Minibinder designs against a Methanomicrobiales CHAT domain-containing protein

Target sequence: MTMLILECCTKKADYNSGYRDGYVLNEFLRMIDHPVDYHEISRKSDLLDLLSDDPCYEHVYISSHGEVQEDEGYLQLTRARVHPDEFPEDCFESAELVALSACSLGKVAFTDPFMEQTGARLVVGPKKDVLFADSAIFFLNLFYLMHRHGRGVKSALERTADFLKSTRSSTGAFTVRKSG

Starting binder sequence: MSSSSSSSSSSSRRRLVSKMISFYVIIYDILEESSSSSSEERRERSAEREKEAREDLEEIREAVRQGKTTDEIIEIFIVIFARLVSRMRRDES

Computed backbone of the complex, before any changes:
Amino acid sequence: MTMLILECCTKKADYNSGYRDGYVLNEFLRMIDHPVDYHEISRKSDLLDLLSDDPCYEHVYISSHGEVQEDEGYLQLTRARVHPDEFPEDCFESAELVALSACSLGKVAFTDPFMEQTGARLVVGPKKDVLFADSAIFFLNLFYLMHRHGRGVKSALERTADFLKSTRSSTGAFTVRKSG
Amino acid sequence: MSSSSSSSSSSSRRRLVSKMISFYVIIYDILEESSSSSSEERRERSAEREKEAREDLEEIREAVRQGKTTDEIIEIFIVIFARLVSRMRRDES
């Protein structure tokens, strides 16, 4: 099944600083011959138009800046903020997993309204600020296990956490949110 | 791009390894540029990191020479990539 990758870190400064973990994941998945629809998104309208056209991805990966302040979270694009209620209704209801590689967007202030609006049933994202490389390692290992070894998401997450502990590459910054 | 032809697995594996090496180098360059150390400290640590990177890539080449499977080589790649990130974090602390 083709995976959707949305790279929203498209500023020149992002390119110069290497904050493009979506690009890194895309290159890895292509290297192991897994099909990817990869989009670089700078404008809110482009994001919303894309998500309105085809809701049928099983795995979705969003690389972006994000912020949670005063119990309100949003995804930060180059020129706009995207609040959870602005996403197309039920746009991720077919998704088995939505990965949010965006600082702090693993917090309930974003994930709760996001899952309600989009229909996403399982969301993984950081609960604090993380380095691009930490996100890249976490998600490379996760999707390798899911796509190449056919592991279920729970098993892949557990193994990824164990792997990162053994290499001390992560501080355990990622949160899994399920709809209940 | 996956090929469904009956082409040699040796040819596909060589293409995979070439992509892995290129990918590792790209990530190495990104992480090296993200370092905020002083110029002199950066040059000294950079020489050590460059040596370590060459050793990482030799592990992949050695795995190929030993006839390891494609999946085994990818798993080695993920391990050496995790080591690279860990080294860069230690250098920052």

The site on this CHAT domain-containing protein was a largely hydrophobic, helical surface. Binder helix 1 lay against target V24, E27, F28, M31 and F132, while binder helix 3 covered target I137, L140, Y144 and F163 and reached the charged R148. All structures and binding effects described here were computed, and none was measured.

Every replacement was made in the binder. Each design was built from and compared with the working design, meaning the best so far, initially the starting sequence.

1. The first design combined F23L, E75M and I78V. Binder F23 had rested against target V24, E27, F28 and L140, E75 had hydrogen-bonded to target Y144 and H149, and I78 had touched target F28, Y144 and F163. Predicted binding was greatly reduced, and the complex could not be modelled reliably. Shrinking two hydrophobic side chains while removing hydrogen bonds may have weakened both helices' hold.

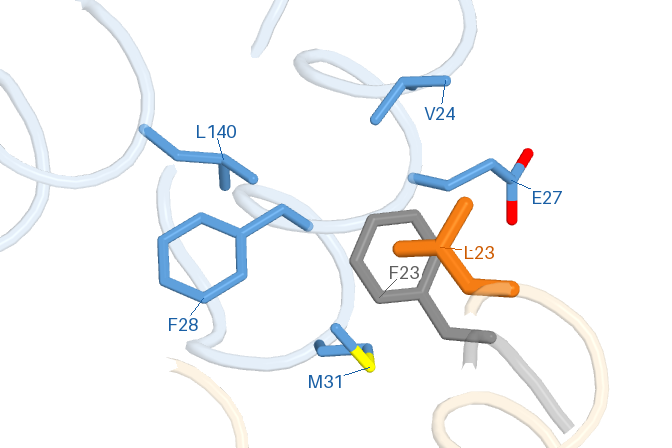
F23L beside target V24, E27, F28, M31 and L140, with the old side chain in gray, the new one in orange and target residues in blue. Dashes in these pictures mark polar contacts in a single prediction; the text follows the consensus of the predictions, so the two can differ.

2. I30R, V79P and F81V came next. Binder I30 had contacted target F132, V79 had grazed target F163, and F81 had lain on target I137 and L140. The calculation disfavored this design and gave no dependable pose. Proline may have disrupted helix 3, and valine offers much less surface than phenylalanine, but the effects were not separated.

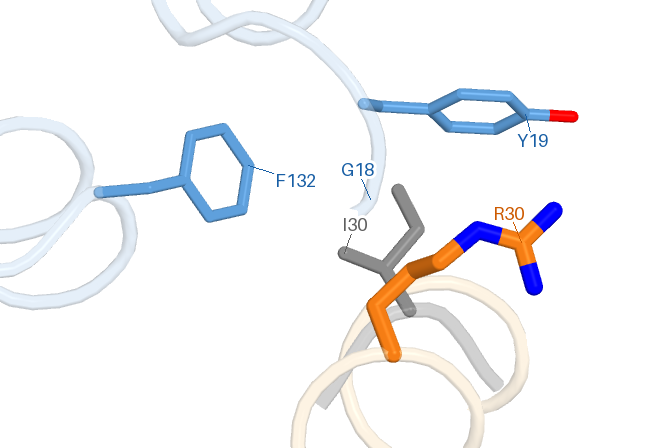
I30R with target G18, Y19 and F132.

3. K19Q, F23V and I78V altered binder K19, which touched target M31, and the two residues flanking target F28. The combination was predicted to be very damaging. The binder's placement became uncertain, plausibly because two short valines could not cover the hydrophobic surface around target F28.

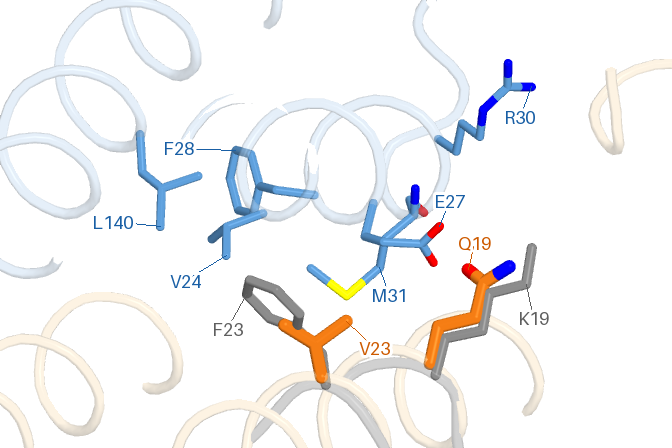
F23V and K19Q near target V24, E27, F28 and M31, with the variant laid onto the earlier design's pose.

4. This design carried I30R, R89E and E92R. Binder I30 had touched target F132, R89 had formed a salt bridge with target D134 and a hydrogen bond to the target S169 backbone, and E92 had no steady partner. Predicted binding was greatly improved, and this became the working design. Binder E89 lay against target L131 and A133 and hydrogen-bonded to the backbone of target F132 and A133, while binder R92, L31 and S34 all met target Y19. A carboxylate suits exposed backbone NH groups, so this anchor and the contacts around the tyrosine may have outweighed binder R30 sitting near the like-charged target R20.

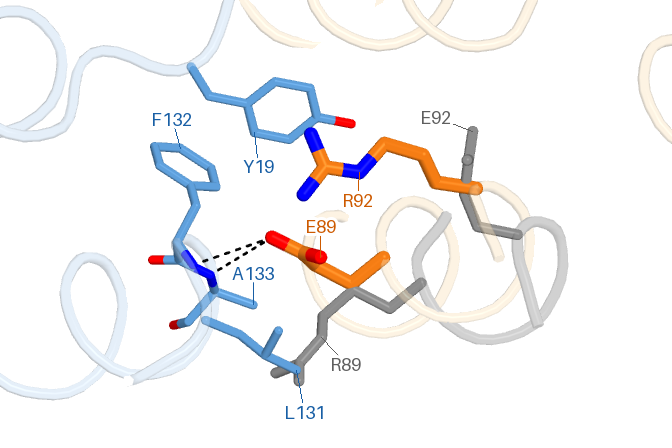
R89E and E92R with target Y19, L131, F132 and A133, the old binder laid onto the new pose.

5. D71E, I78L and V85A all fell in helix 3. Binder D71 had paired with target R148, I78 had touched target F28, L140, Y144 and F163, and V85 had sat against target F132, A133 and I137. The calculation strongly disfavored the result. Binder E71 kept the salt bridge and added hydrogen bonds, but L78 retained only target F28 and Y144, and A85 scarcely reached the surface. Binder L31 and R92 also left target Y19. Thinner hydrophobic contact was a possible cause.

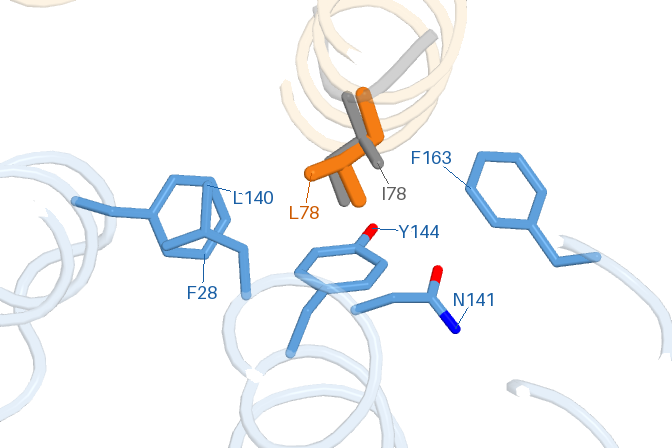
I78L among target F28, L140, N141, Y144 and F163.

6. M20Q was paired with Q66R. Binder M20 had leaned on target M31, whereas Q66, in helix 2, made no lasting contact. Predicted binding fell sharply. Binder Q20 still met target M31 and R66 found no partner, while binder L31 lost target F132 and I78 lost target L140. A polar amide may suit the methionine poorly, though the contacts explained little of so large a drop.

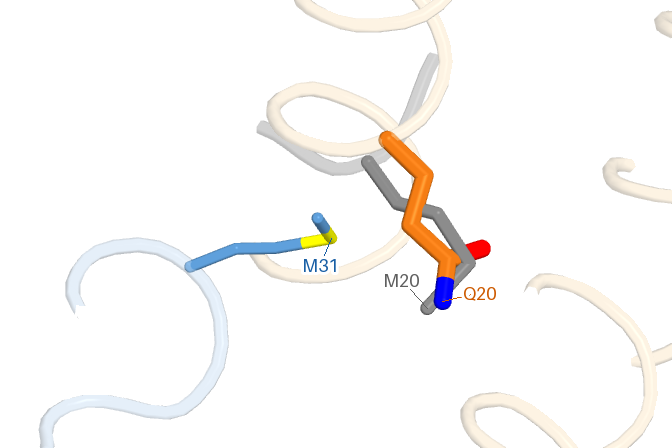
M20Q next to target M31.

7. I78L was combined with M88A. Binder I78 had occupied the patch around target F28 and Y144, and M88 had brushed target Y19. Predicted binding was essentially unchanged, so the working design stayed. Binder L78 kept target F28, L140 and Y144, A88 made a backbone hydrogen bond to target Y19, and E75 lost its bond to target H149. This suggested that leucine alone had not caused the drop in design 5.

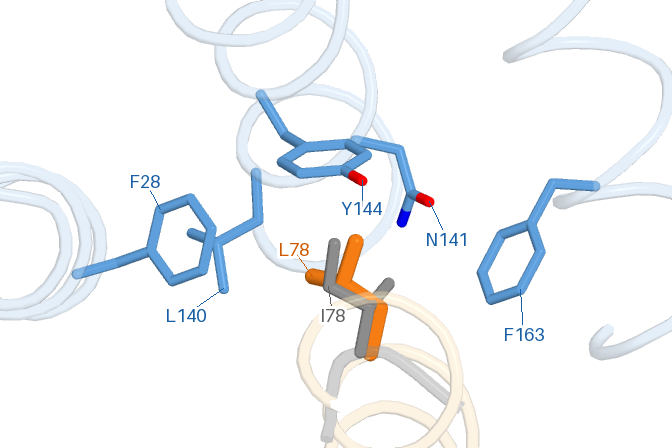
I78L with target F28, L140, Y144 and F163.

8. L16M, L31Q and R92N were tested together. Binder L16 had touched target M31, L31 had contacted target Y19 and F132, and R92 had lain along target Y19. These replacements were predicted to be highly damaging. Binder M16 only skimmed its partner, Q31 and N92 made no steady contact, and S34 also lost target Y19. Uncovering that aromatic ring probably undid much of the gain from design 4.

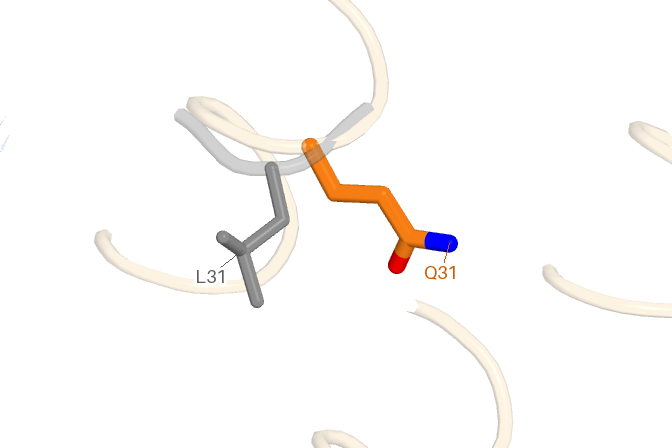
L31Q, with the old binder laid onto the new pose and no target residue close enough to draw.

9. D71W, F81L and R92M replaced the binder residues that paired with target R148, covered target V24 and L140, and touched target Y19, respectively. Predicted binding was much reduced, with no trustworthy model of the complex. Tryptophan could not supply the salt bridge and leucine lacked the ring, but any of the three changes might have contributed.

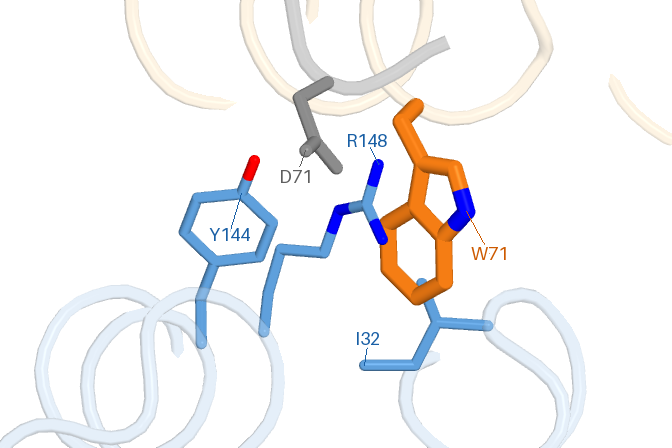
D71W near target I32, Y144 and R148.

10. S11A accompanied F81V. Binder S11 had no regular contact, while F81 had rested on target V24 and L140. The pair was strongly disfavored by the calculation, which could not settle on a pose. Since position 11 lay outside the interface, loss of the large ring at 81 was the likelier cause.

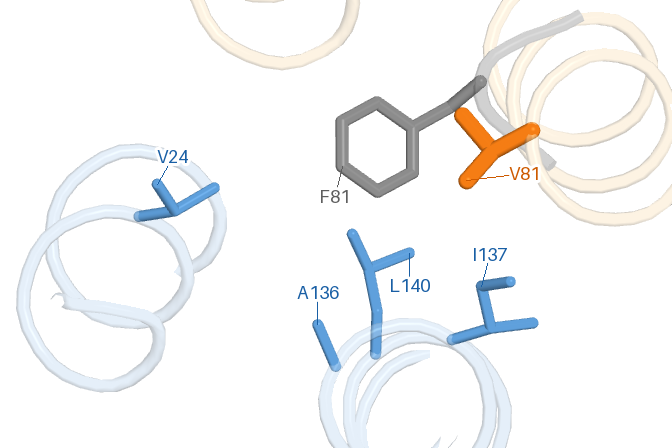
F81V with target V24, A136, I137 and L140.

11. E33A was made with I78L. Binder E33 had no steady partner, and I78 had contacted target F28, L140, Y144 and F163. The combination was predicted to be advantageous and became the working design. Binder A33 remained out of contact, L78 held only target Y144 in this model, and E75 lost its bond to target H149, so the contacts did not explain the gain. Alanine may have stabilized helix 1, although it was never tested alone.

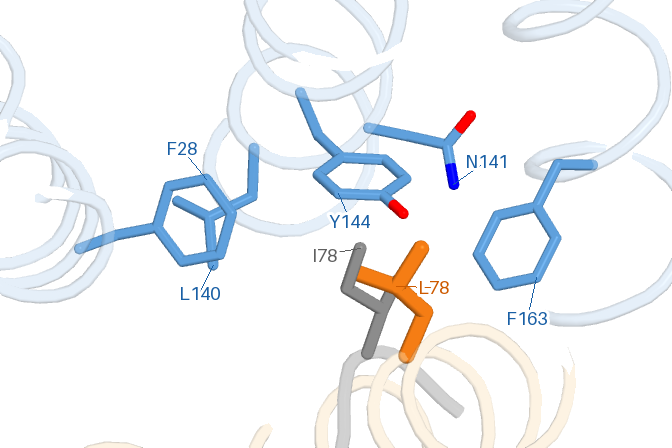
I78L beside target F28, L140, N141, Y144 and F163.

12. K19R, I26K and R54E followed. Binder K19 had touched target M31 and formed a salt bridge with target D33, I26 had grazed target Y23, and R54 had no stable contact. Predicted binding was improved, and all three were carried into the working design. Binder R19 preserved the lysine's interactions, E54 stayed off the interface, and K26 gained a salt bridge with target E27. Trading a marginal hydrophobic contact for a charge pair was the most apparent explanation.

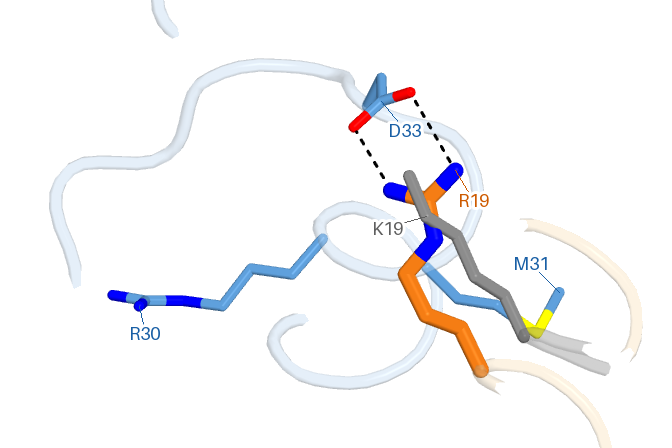
K19R with target R30, M31 and D33.

13. The replacements here were R19I, F23I and E75A. Binder R19 had engaged target M31 and D33, F23 had covered target E27, F28 and M31, and E75 had hydrogen-bonded to target Y144. A large reduction in binding was predicted. The pose shifted: binder I23 touched only target V24, A75 hardly reached target Y144, and the salt bridges from binder positions 19 and 26 disappeared. Losing the ring at 23 may have let helix 1 slide.

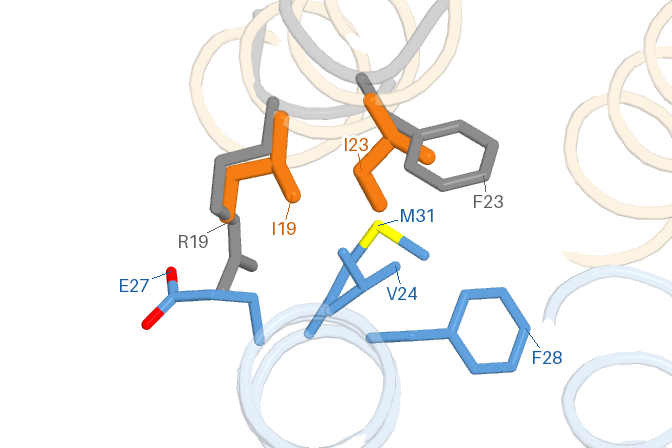
F23I and R19I near target V24, E27, F28 and M31, with the old binder laid onto the new pose.

14. L16M, R19A and E75N changed two binder residues touching target M31, including the partner of target D33, and the one bonded to target Y144. They were predicted to be tolerated, with no clear gain, and were not kept. Binder M16 reached target M31 and I32, A19 lost the salt bridge, and N75 preserved the hydrogen bond. The charges at 19 and 75 thus appeared dispensable in this combination.

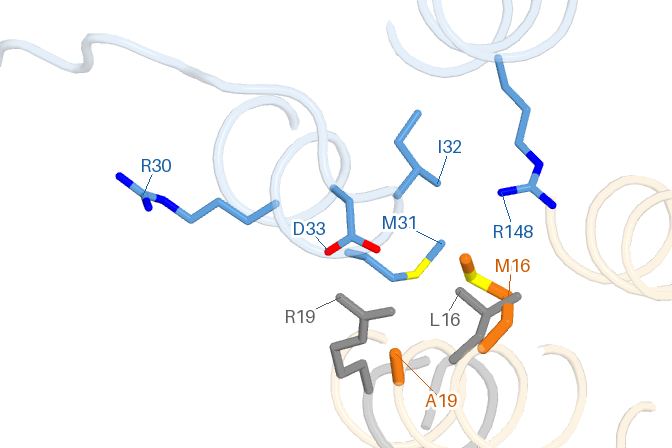
L16M and R19A with target M31, I32 and D33.

15. D71T was joined by A82I. Binder D71 had paired with target R148, and A82 had fitted against target I137 and F163. The calculation heavily disfavored this design. Binder T71 offered only a hydrogen bond to the arginine, I82 kept the alanine's partners, and V79 lost target F163. Either the missing charge or crowding by the branched isoleucine could have been responsible.

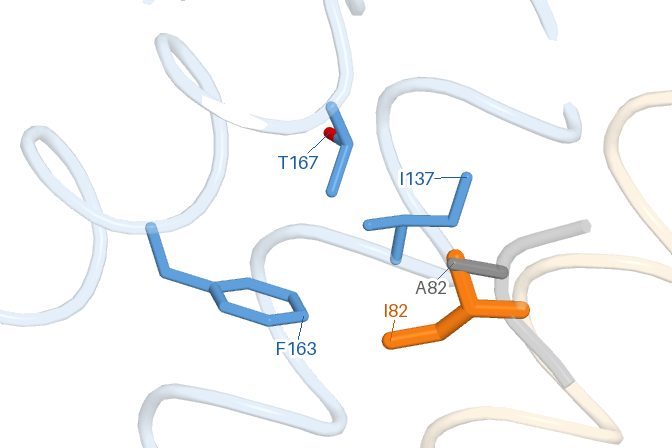
A82I against target I137, F163 and T167.

16. R30F and V85W introduced aromatic rings. Binder R30 had touched target Y23 and hydrogen-bonded to the target S17 backbone, close to target R20, and V85 had contacted target F132, A133 and I137. Predicted binding was markedly reduced. Both rings spread over more of the target, reaching V24, but binder L31 lost target G18 and F132, and S34 lost target Y19. The added bulk probably displaced the end of helix 1.

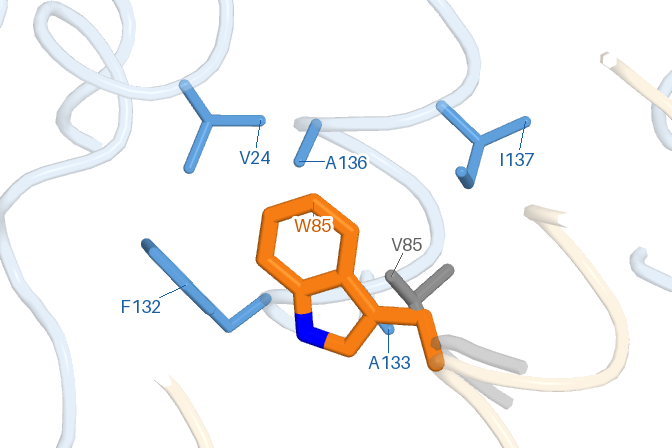
V85W among target V24, F132, A133, A136 and I137.

17. L78Q, V79I and V85L were combined. In the working design, binder L78 had touched target F28, Y144 and F163, V79 had met target F163 and T167, and V85 had lain on target F132, A133 and I137. The calculation showed about the same binding, and the design was not adopted. Binder Q78 kept the leucine's partners, added target L140 and hydrogen-bonded to target N141, while I79 and L85 made less contact than before. That hydrogen bond may have offset the cost of an amide in hydrophobic surroundings.

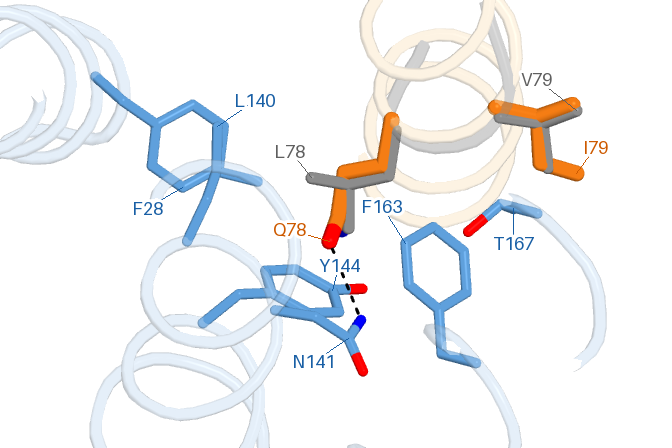
L78Q and V79I with target F28, N141, Y144, F163 and T167.

The best overall was design 12, carrying K19R, I26K, I30R, E33A, R54E, I78L, R89E and E92R. Its interface was modelled with confidence, and its predicted binding was far better than that of the start.

Final binder sequence: MSSSSSSSSSSSRRRLVSRMISFYVKIYDRLEASSSSSSEERRERSAEREKEAEEDLEEIREAVRQGKTTDEIIEIFLVIFARLVSRMERDRS

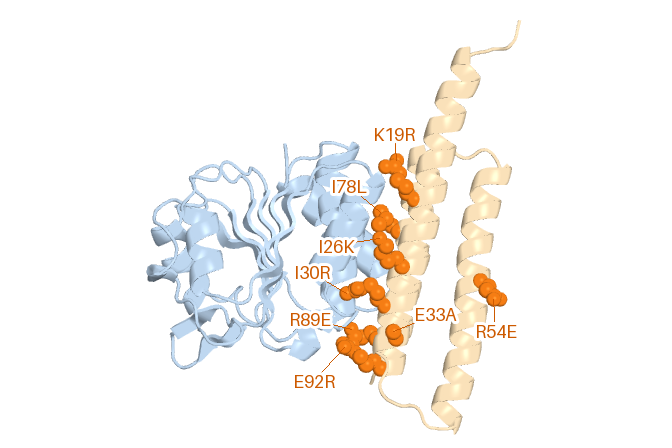
The whole final complex, with the target in pale blue, the binder in pale orange and side chains that differ from the start as orange spheres.

The predictions favored a hydrophobic center with polar anchors at its edges, although the grouped replacements left individual contributions uncertain. Binder F23 covered target F28 and M31, and F81 covered target V24 and L140; every design that shrank either ring fared worse. Binder position 78 accepted isoleucine, leucine or a hydrogen-bonding glutamine. Near target I137, the calculations favored a small residue at binder position 82 and a medium aliphatic one at 85.

At the edges, they favored binder L31 and R92 around target Y19, E89 at the backbone of target F132 and A133, K26 opposite target E27, D71 opposite target R148, and a hydrogen-bonding side chain at 75 for target Y144. Changes to avoid, as they appeared only in disfavored designs, included valine at binder position 78, proline at 79, glutamine at 20 or 31, extra bulk at 82, alanine at 85, and aromatic rings at 30 and 85.